Researcher: The target is a DUF1642 domain-containing protein from Streptococcus suis, possibly one domain of a longer chain, and the binder is a nanobody. The site sets a mixed chemical problem: greasy and aromatic side chains lie among several acidic ones, with a proline-rich loop at one edge. A binder has to cover the oily surface without leaving the charges unanswered. Here are the two chains.

Target sequence: MYTVEIPDPNSYCDYRYLSRNENGICLDASNNTKWKQKKRNQFTESEIKQDFEWAWDAGFAKEVGDD

Starting nanobody: QVQLQESGGGLVQAGGSLRLSCAASERAFSDLTIGWFRQGPGKEREFAAAILIGIDVTYYADSVKGRFTISRDNDKNTVYLQMNSLKPDDTAVYYCAAVDMFKASKLSDEDPYAYWGQGTQVTVSS

Here is the predicted structure of the unmutated complex.
């Protein structure tokens, strides 16, 4: 399982990342320092590559617990 | 609103190189994703490459990876597509397209791109 954090210099929030919502996988933002621990923010490689392969290729995916 | 103008197309021999330019009107250039799409004779339009300008992330279709390089010049509001090792199958009209960064999830999908250039012809002879 992976988290995907996007470096966004224009964000008002501390973190921008891939998250699940009612419409599927989207980009979300928050100041929550524990966002990586939420299961809704964790994805398999194949889930990320389906619509966000550009983020996978850029190296933004980190394996959960890989800090 | 974003207006896009492609240039740099032409005739080139197989194995040769061309550089395409996509000039964007002044509108928060760093907030854009710019994509290049191409349509060959008798074919559907297909994705070639994209850049998320504000985070400087590039993404390529498998068919052009390693041969094409997308880059930008923020002072000129211009994106470049450097095309090397050209093949006859690269013959197409090349379009640049723009969307607000992060509004497109799948960068290869045409539907989210709101602004399109007129296209520039690239012909690769054998």
């Amino acid at each position: 399982m992976y988290t995907v954090e996007i470096p966004d210099p224009n964000s008002y929030c501390d973190y921008r990342y891939l998250s699940r919502n009612e419409n599927g996988i989207c980009l979300d933002a928050s100041n929550n320092t524990k966002w990586k621990q939420k299961k809704r923010n964790q994805f398999t490689e194949s889930e990320i590559k389906q619509d966000f392969e550009w983020a996978w290729d850029a190296g933004f995916a980190k394996e959960v617990g890989d800090d | 609103q974003v207006q896009l103008q492609e240039s740099g197309g032409g005739l080139v021999q197989a194995g040769g190189s061309l550089r395409l330019s996509c000039a964007a009107s002044e509108r928060a250039f760093s907030d854009l994703t710019i994509g290049w799409f191409r349509q060959g004779p008798g074919k559907e339009r297909e994705f070639a490459a994209a850049i998320l300008i504000g985070i400087d992330v590039t993404y390529y279709a498998d068919s052009v990876k390693g041969r094409f390089t997308i880059s930008r010049d923020n002072d000129k509001n211009t994106v470049y597509l450097q095309m090397n090792s050209l093949k006859p199958d690269d013959t197409a009209v090349y379009y640049c397209a723009a969307v607000d960064m992060f509004k497109a999830s799948k960068l290869s999908d045409e539907d989210p791109y709101a602004y399109w250039g007129q296209g520039t012809q690239v012909t690769v002879s054998s």

Modeller: Numbering runs sequentially along each chain. In the starting model, the binder's CDR2 and CDR3 do most of the work. L52, Y59, F102 and L107 all touch the target's W54, V57 covers the target's A58 and F60, and K106 sits against the target's D51. From CDR1, D31 hydrogen-bonds to the target's N10. Everything here is computed: a structure prediction model's interface score, not a laboratory assay, decides whether a variant counts as better or worse, and real binding is unknown.

Researcher: Take the double variant L52R, S105L first. In the parent sequence, L52 in CDR2 rests on the target's W54. S105 in CDR3 touches the target's F52, and its backbone hydrogen-bonds to W54. What happens?

Modeller: Predicted affinity falls sharply, so the parent sequence stays. The model finds no reliable placement for this variant, which leaves no new contacts to read. One plausible problem is R52, which would put a charge where an oily side chain met an aromatic ring, but the two mutations can't be separated.

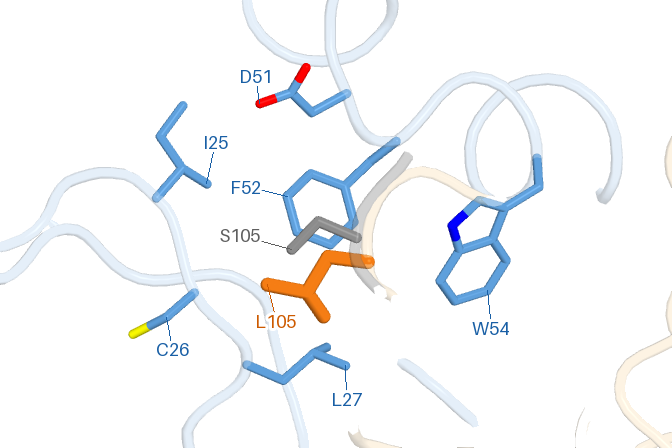
Close-up of S105L, the variant laid onto the earlier design's pose, with the old side chain gray, the new one orange and the target's I25, C26, L27, D51, F52 and W54 blue. In every panel, a dashed line is a polar contact in that particular model; the text counts only contacts that most of the models share.

Researcher: Now S105D alone. It puts an acid at the CDR3 position that touches the target's F52 and holds W54 through its backbone.

Modeller: Predicted affinity is essentially unchanged, and the mutation isn't carried forward. D105 keeps both of those contacts and adds none, which fits the flat result. The short acidic side chain seems to find no new partner.

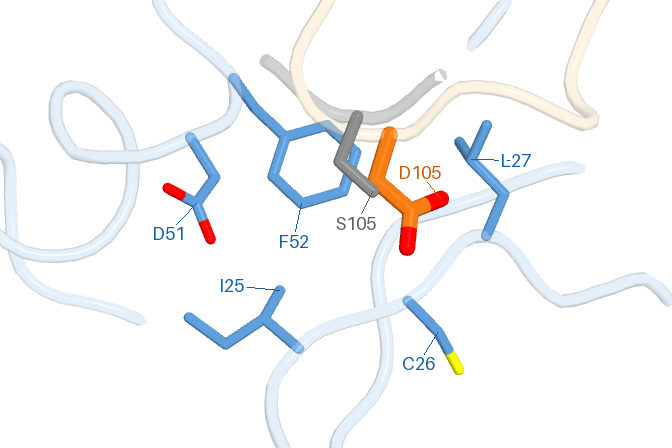
Close-up of S105D, with the target's I25, C26, L27, D51 and F52.

Researcher: Next comes Y59A with K106Y. Y59, in CDR2, hydrogen-bonds to the target's E53 and lies against E53 and W54. K106, in CDR3, touches the target's D51 and shares a backbone-to-backbone hydrogen bond with it.

Modeller: Predicted affinity falls, and the parent sequence stands. A59 still touches W54 but loses E53. Y106 gains a side-chain hydrogen bond to the backbone of the target's I25 and also meets I25, D51 and F52. Elsewhere, the binder's K65 forms a salt bridge with E53, yet F102 loses W54, and S105 loses both F52 and its backbone bond to W54. The new contacts apparently don't repay the lost ones, though the share of each mutation is unclear.

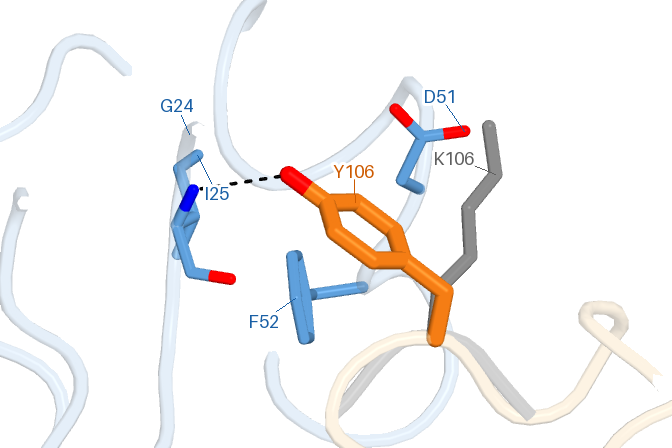
Close-up of K106Y, the old binder laid onto the new pose, with the target's G24, I25, D51 and F52.

Researcher: Back to position 105, with S105E as the only change. The serine there still has just its F52 contact and its backbone bond to W54.

Modeller: Predicted affinity rises, and S105E joins the parent sequence. E105 keeps both old contacts, reaches the target's C26, and makes a side-chain hydrogen bond to the backbone of L27. Next door, K106 exchanges its backbone bond with D51 for a salt bridge to the same residue. Since aspartate at 105 gains nothing, the extra length of glutamate is the likely difference.

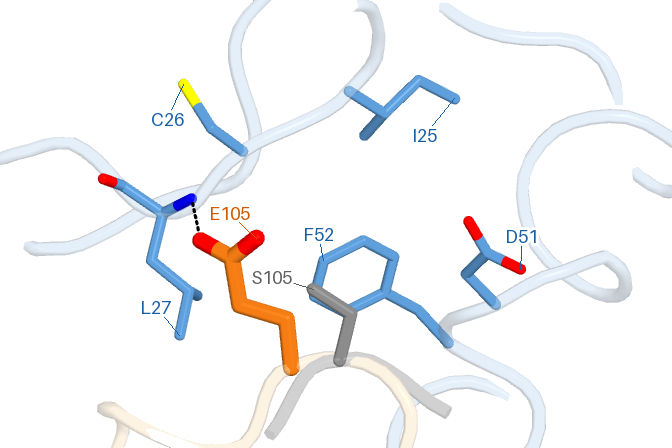
Close-up of S105E, with the target's I25, C26, L27, D51 and F52.

Researcher: L52M, E105D then changes two contact residues. L52 lies on the target's W54, while E105 touches C26 and F52, bonds to the L27 backbone through its side chain, and holds W54 through its own backbone.

Modeller: Predicted affinity falls, so neither mutation is kept. M52 still covers W54. D105 retains F52 and the backbone bond to W54 but loses C26 and the bond to L27. The shorter acid probably falls short of L27, as it does in the earlier S105D variant, though L52M may also contribute.

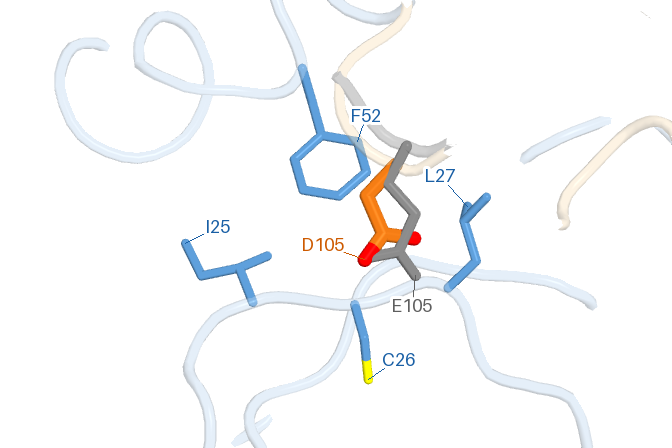
Close-up of E105D, with the target's I25, C26, L27 and F52.

Researcher: What about G54R, K106R? G54, in CDR2, makes only slight contact with the target's P9. K106 pairs with D51 through a salt bridge.

Modeller: Predicted affinity falls here too, and the parent sequence is unchanged. On paper the contacts look richer: R54 forms a salt bridge with the target's D8 and touches N10, while R106 keeps its salt bridge to D51 and adds a side-chain hydrogen bond to the backbone of Q50. The contacts don't explain the drop, and nothing here shows which arginine is responsible.

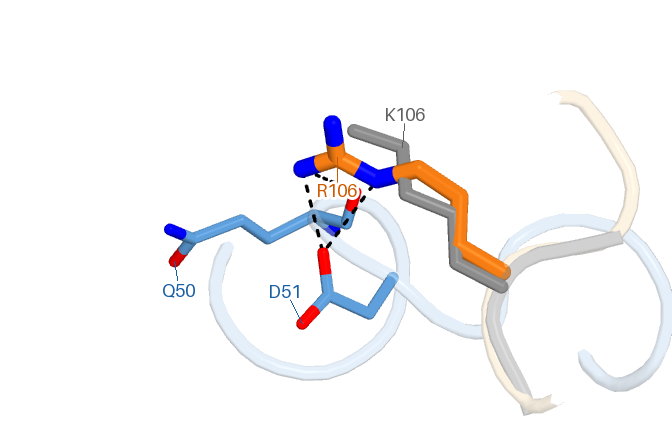
Close-up of K106R, with the target's Q50 and D51.

Researcher: Now F102D, E105H. F102, in CDR3, covers the target's I6, D8, R16 and L27. E105 has its C26 and F52 contacts, its side-chain bond to L27 and its backbone bond to W54.

Modeller: Predicted affinity falls, and both mutations are dropped. D102 makes a salt bridge with R16 but gives up its contacts with I6, D8 and L27. H105 keeps F52 and the backbone bond to W54, losing C26 and the L27 bond. K106 also returns from its salt bridge to a backbone bond with D51, while I55 picks up I6 and D8. One new charge pair probably doesn't make up for the lost oily cover, but the two mutations remain entangled.

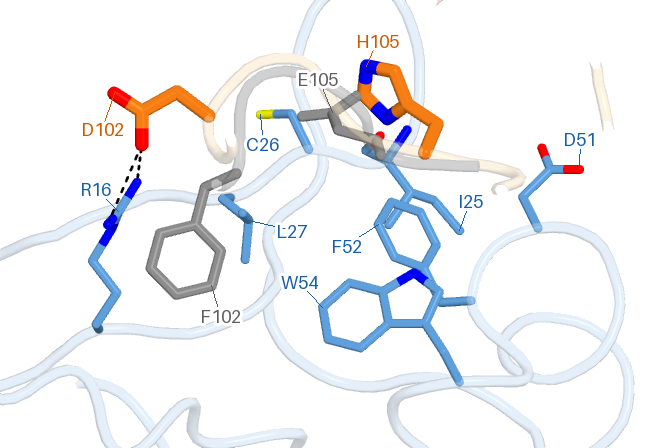
Close-up of E105H and F102D, with the target's R16, I25, C26, L27, D51, F52 and W54.

Researcher: Y59L, F102V trims two aromatic residues to aliphatic ones. Y59 bonds to the target's E53 and lies on W54, and F102 spans I6, D8, R16 and L27.

Modeller: Predicted affinity drops steeply, and the parent sequence holds. The variant has no trustworthy modelled position, so its contacts can't be compared. Leucine has no polar group to offer E53, which may be part of the trouble. The effect of F102V can't be told apart from it.

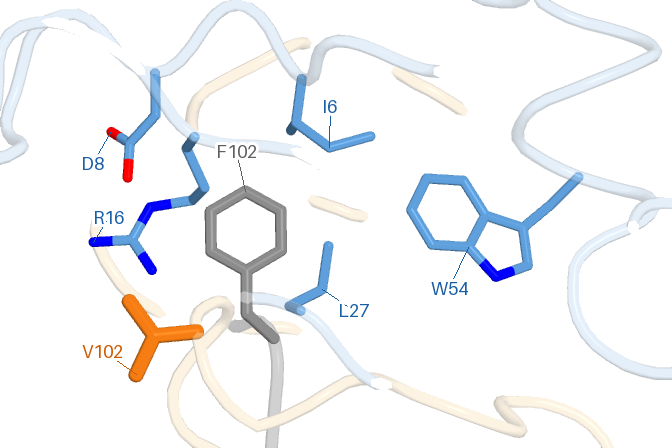
Close-up of F102V, with the target's I6, D8, R16, L27 and W54.

Researcher: K106S comes alone. The lysine touches the target's D51 and forms a salt bridge with it.

Modeller: Predicted affinity falls, and K106 stays. S106 still touches D51, but the salt bridge is gone. With only one mutation, the inference is fairly direct: an uncharged serine can't answer the acid's charge.

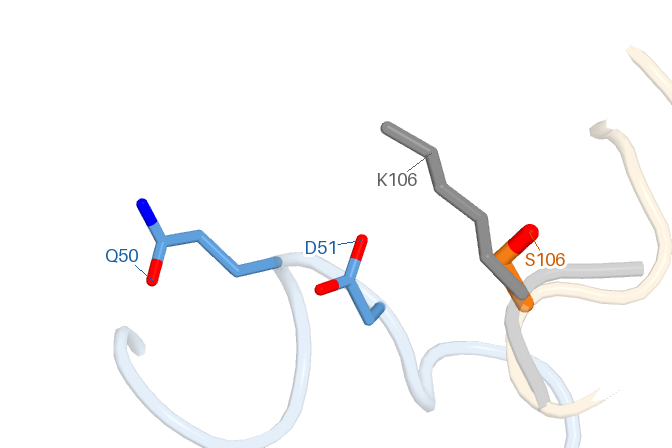
Close-up of K106S, with the target's Q50 and D51.

Researcher: The next variant is V57W, K106Y. V57, in CDR2, fits against the target's A58 and F60, and K106 again has its salt bridge to D51.

Modeller: Predicted affinity falls a long way, so neither change is adopted. The model can't place this variant dependably. Tryptophan is much bulkier than valine and may not fit beside A58 and F60, while tyrosine gives up the positive charge facing D51. Either could matter.

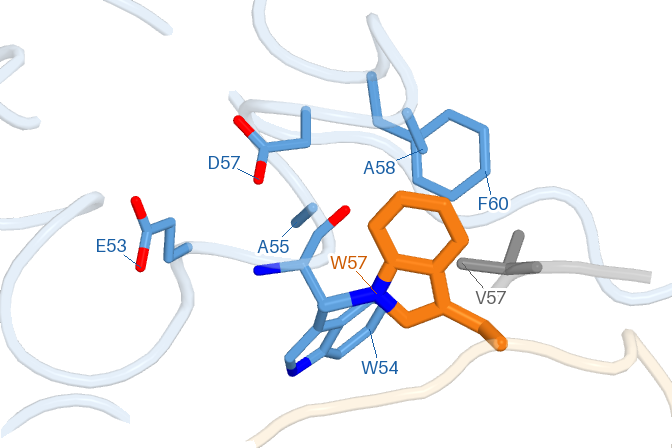
Close-up of V57W, with the target's E53, W54, A55, D57, A58 and F60.

Researcher: I55L, F102L affects two neighbouring patches. I55, in CDR2, touches the target's P7. F102 covers I6, D8, R16 and L27.

Modeller: Predicted affinity rises, and both mutations enter the parent sequence. L55 now touches I6 and P9 as well as P7. L102 keeps I6, D8 and L27, loses R16 and gains W54. The binder's M101 also reaches P9. The likely reason is broader oily contact around I6 and the prolines, but the pair arrives together, so neither leucine can take the credit alone.

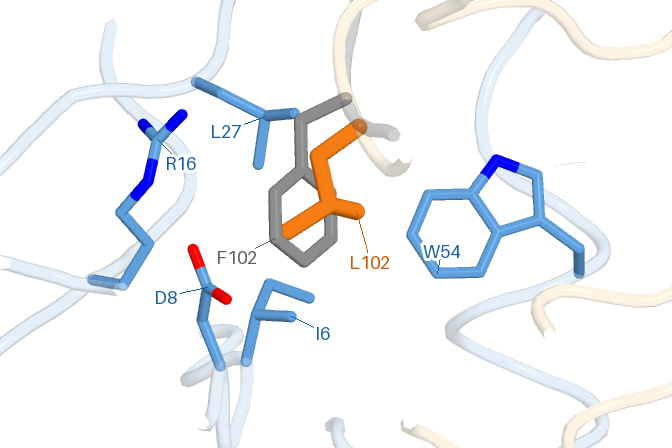
Close-up of F102L, with the target's I6, D8, R16, L27 and W54.

Researcher: Y59V isolates position 59. The tyrosine there hydrogen-bonds to the target's E53 and touches both E53 and W54.

Modeller: Predicted affinity falls sharply, and Y59 remains. V59 still meets W54 but has no contact with E53. Farther off, L55 loses P9 and E105 loses its contact with the L27 side of the site. Valine has neither the hydroxyl nor the aromatic ring of tyrosine, and losing them probably accounts for much of the drop.

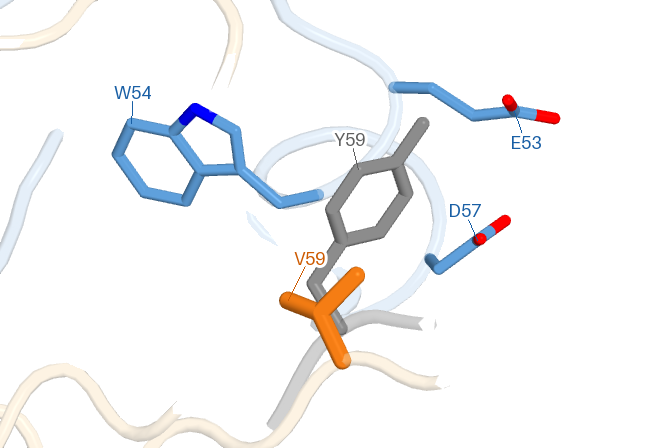
Close-up of Y59V, with the target's E53, W54 and D57.

Researcher: L55N, E105Q puts two amides into the interface. L55 touches the target's I6, P7 and P9. E105 touches C26, L27 and F52, with its side chain bonded to the L27 backbone and its own backbone bonded to W54.

Modeller: Predicted affinity falls heavily, and the parent sequence is retained. N55 gains a side-chain hydrogen bond to the backbone of P7 but loses I6 and P9. Q105 keeps F52 and the backbone bond to W54, losing C26 and L27. L102 also leaves I6 and L27 for R16, M101 trades P9 for D8, and S30 gains a hydrogen bond to N10. Glutamine is about as long as glutamate, so the missing charge may matter at 105, but L55N blurs that reading.

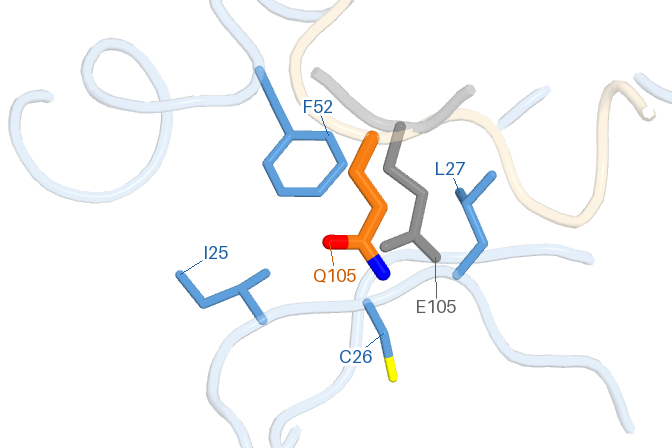
Close-up of E105Q, with the target's I25, C26, L27 and F52.

Researcher: Y59L now appears without F102V. Y59 still has its bond to the target's E53 and its contact with W54.

Modeller: Predicted affinity again falls far. L59 touches W54 but not E53, and E105 loses its backbone bond to W54, while V57 gains a contact with W54. The parent sequence keeps its tyrosine. As with valine, an aliphatic side chain covers the ring but can't hydrogen-bond to the acid.

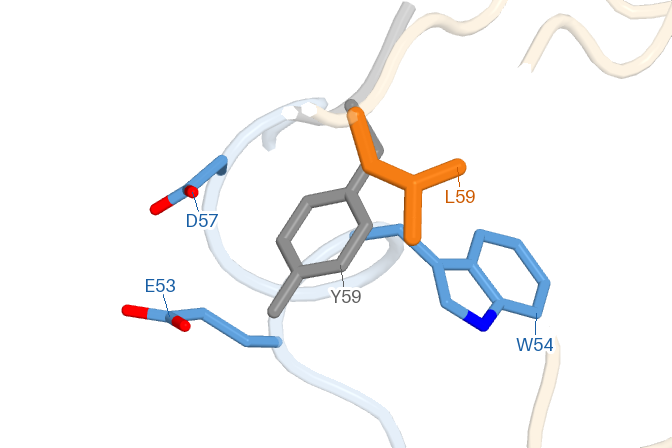
Close-up of Y59L, with the target's E53, W54 and D57.

Researcher: L52G, K106G removes two side chains: the leucine on the target's W54 and the lysine paired with D51.

Modeller: Predicted affinity falls steeply, and both residues stay. No dependable pose emerges, so there are no new contacts to interpret. Glycine offers neither oily cover for W54 nor a charge for D51, and either loss could contribute.

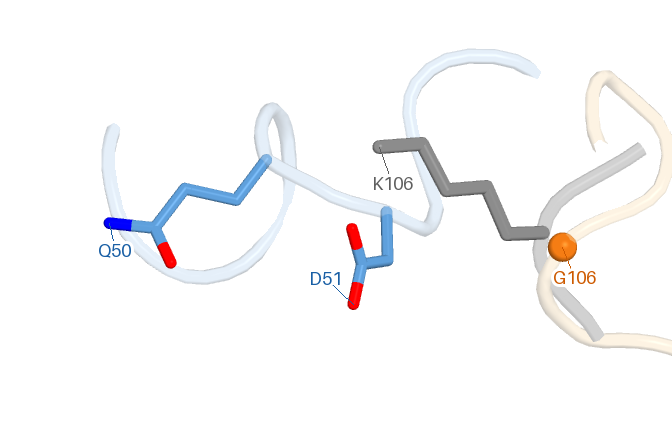
Close-up of K106G, the variant laid onto the earlier design's pose, with the target's Q50 and D51.

Researcher: Then V57P, L102D. V57 lies against the target's A58 and F60, and L102 covers I6, D8, L27 and W54.

Modeller: This variant also shows a large fall in predicted affinity and isn't carried forward. Its position can't be modelled with confidence. D102 would place a negative charge among oily residues and near the acidic D8, a likely handicap, but V57P may be just as costly.

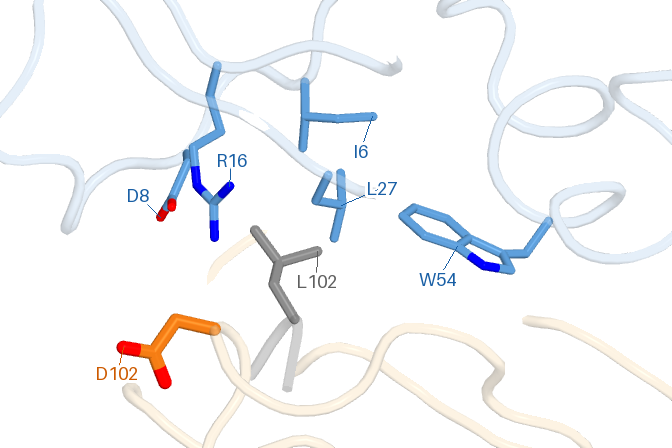
Close-up of L102D, the variant laid onto the earlier design's pose, with the target's I6, D8, R16, L27 and W54.

Researcher: V57F, E105D returns to two familiar positions. V57 still touches A58 and F60, and E105 still bonds to the L27 backbone while touching C26, L27 and F52.

Modeller: Predicted affinity falls sharply, and the parent sequence is untouched. Again the model gives no usable placement. The shorter acid may lose L27, as in the earlier E105D variant, and phenylalanine may be too large for valine's place. The two effects can't be divided.

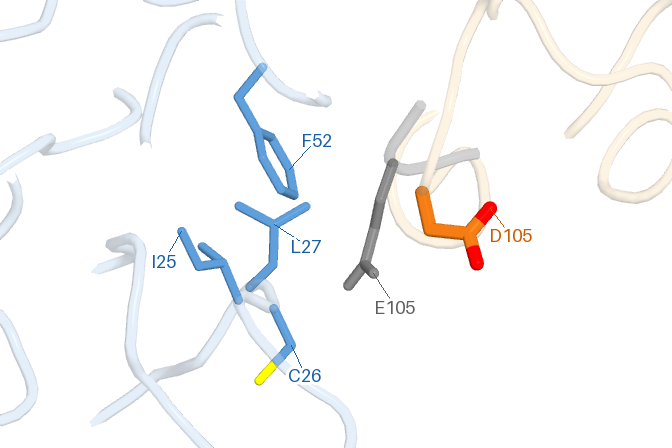
Close-up of E105D, the variant laid onto the earlier design's pose, with the target's I25, C26, L27 and F52.

Researcher: And L52F alone, where the leucine meets the target's W54?

Modeller: Predicted affinity falls far, and L52 stays. The variant has no reliable pose, so the contacts can't give the cause. Phenylalanine is oily too, so greasiness alone evidently isn't enough; its larger, rigid ring may not fit.

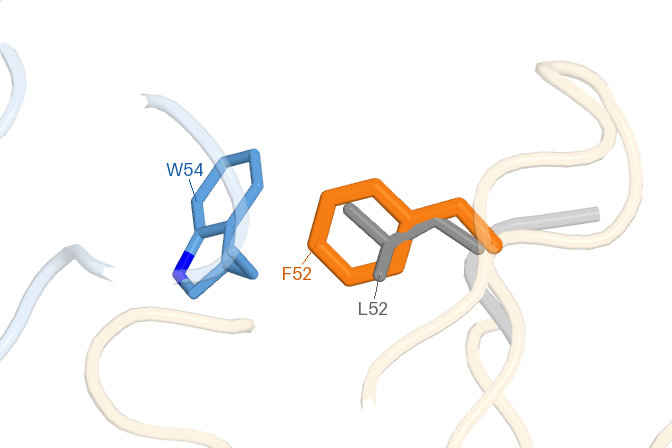
Close-up of L52F, the variant laid onto the earlier design's pose, with the target's W54.

Researcher: Which sequence stands at the end?

Modeller: The best design is the parent sequence carrying S105E, I55L and F102L. Its predicted affinity is far above that of the starting nanobody, although the model is only moderately confident in the interface.

Final nanobody: QVQLQESGGGLVQAGGSLRLSCAASERAFSDLTIGWFRQGPGKEREFAAAILIGLDVTYYADSVKGRFTISRDNDKNTVYLQMNSLKPDDTAVYYCAAVDMLKAEKLSDEDPYAYWGQGTQVTVSS

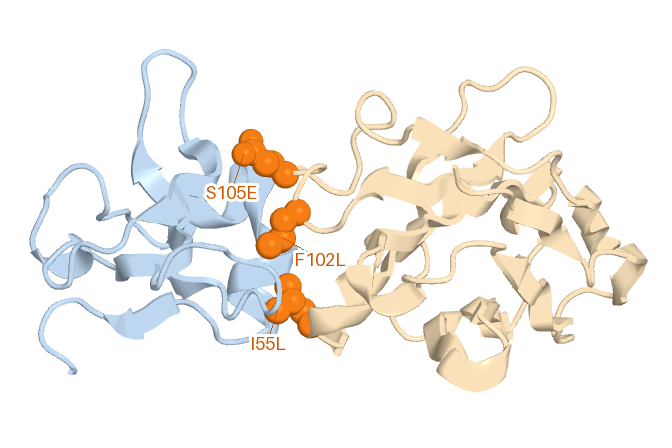
The whole final complex, with the target pale blue, the binder pale orange and the side chains that differ from the start shown as orange spheres.

Researcher: So what does this target want from a binder?

Modeller: The predictions most clearly favor tyrosine at 59, where it can both cover the target's W54 and hydrogen-bond to E53; valine and leucine each fail there on their own. At 105 they favor glutamate, long enough to bond to the L27 backbone. Serine and aspartate score lower, while histidine and glutamine do poorly only in combined variants. At 106, lysine suits the acidic D51, and serine alone is worse. Arginine keeps the salt bridge but comes with G54R, so its own effect is open.

Leucine at 52 is favored against W54. Phenylalanine alone is poor, and methionine, arginine and glycine are tested only alongside other changes. Leucines at 55 and 102 suit the oily patch around I6, P7, P9 and L27, though they are credited only as a pair. Polar or acidic replacements at those two positions appear only in losing combinations. V57 is best left alone for now: tryptophan, proline and phenylalanine all accompany sharp drops, but never by themselves.

The predictions therefore favor compact oily side chains over the hydrophobic patches, with polar or charged groups placed where they have a definite partner. They warn against trading oily cover for a single new salt bridge or hydrogen bond. One loose end is the binder's D62, which sits near the target's E53 with the same charge and is never varied here.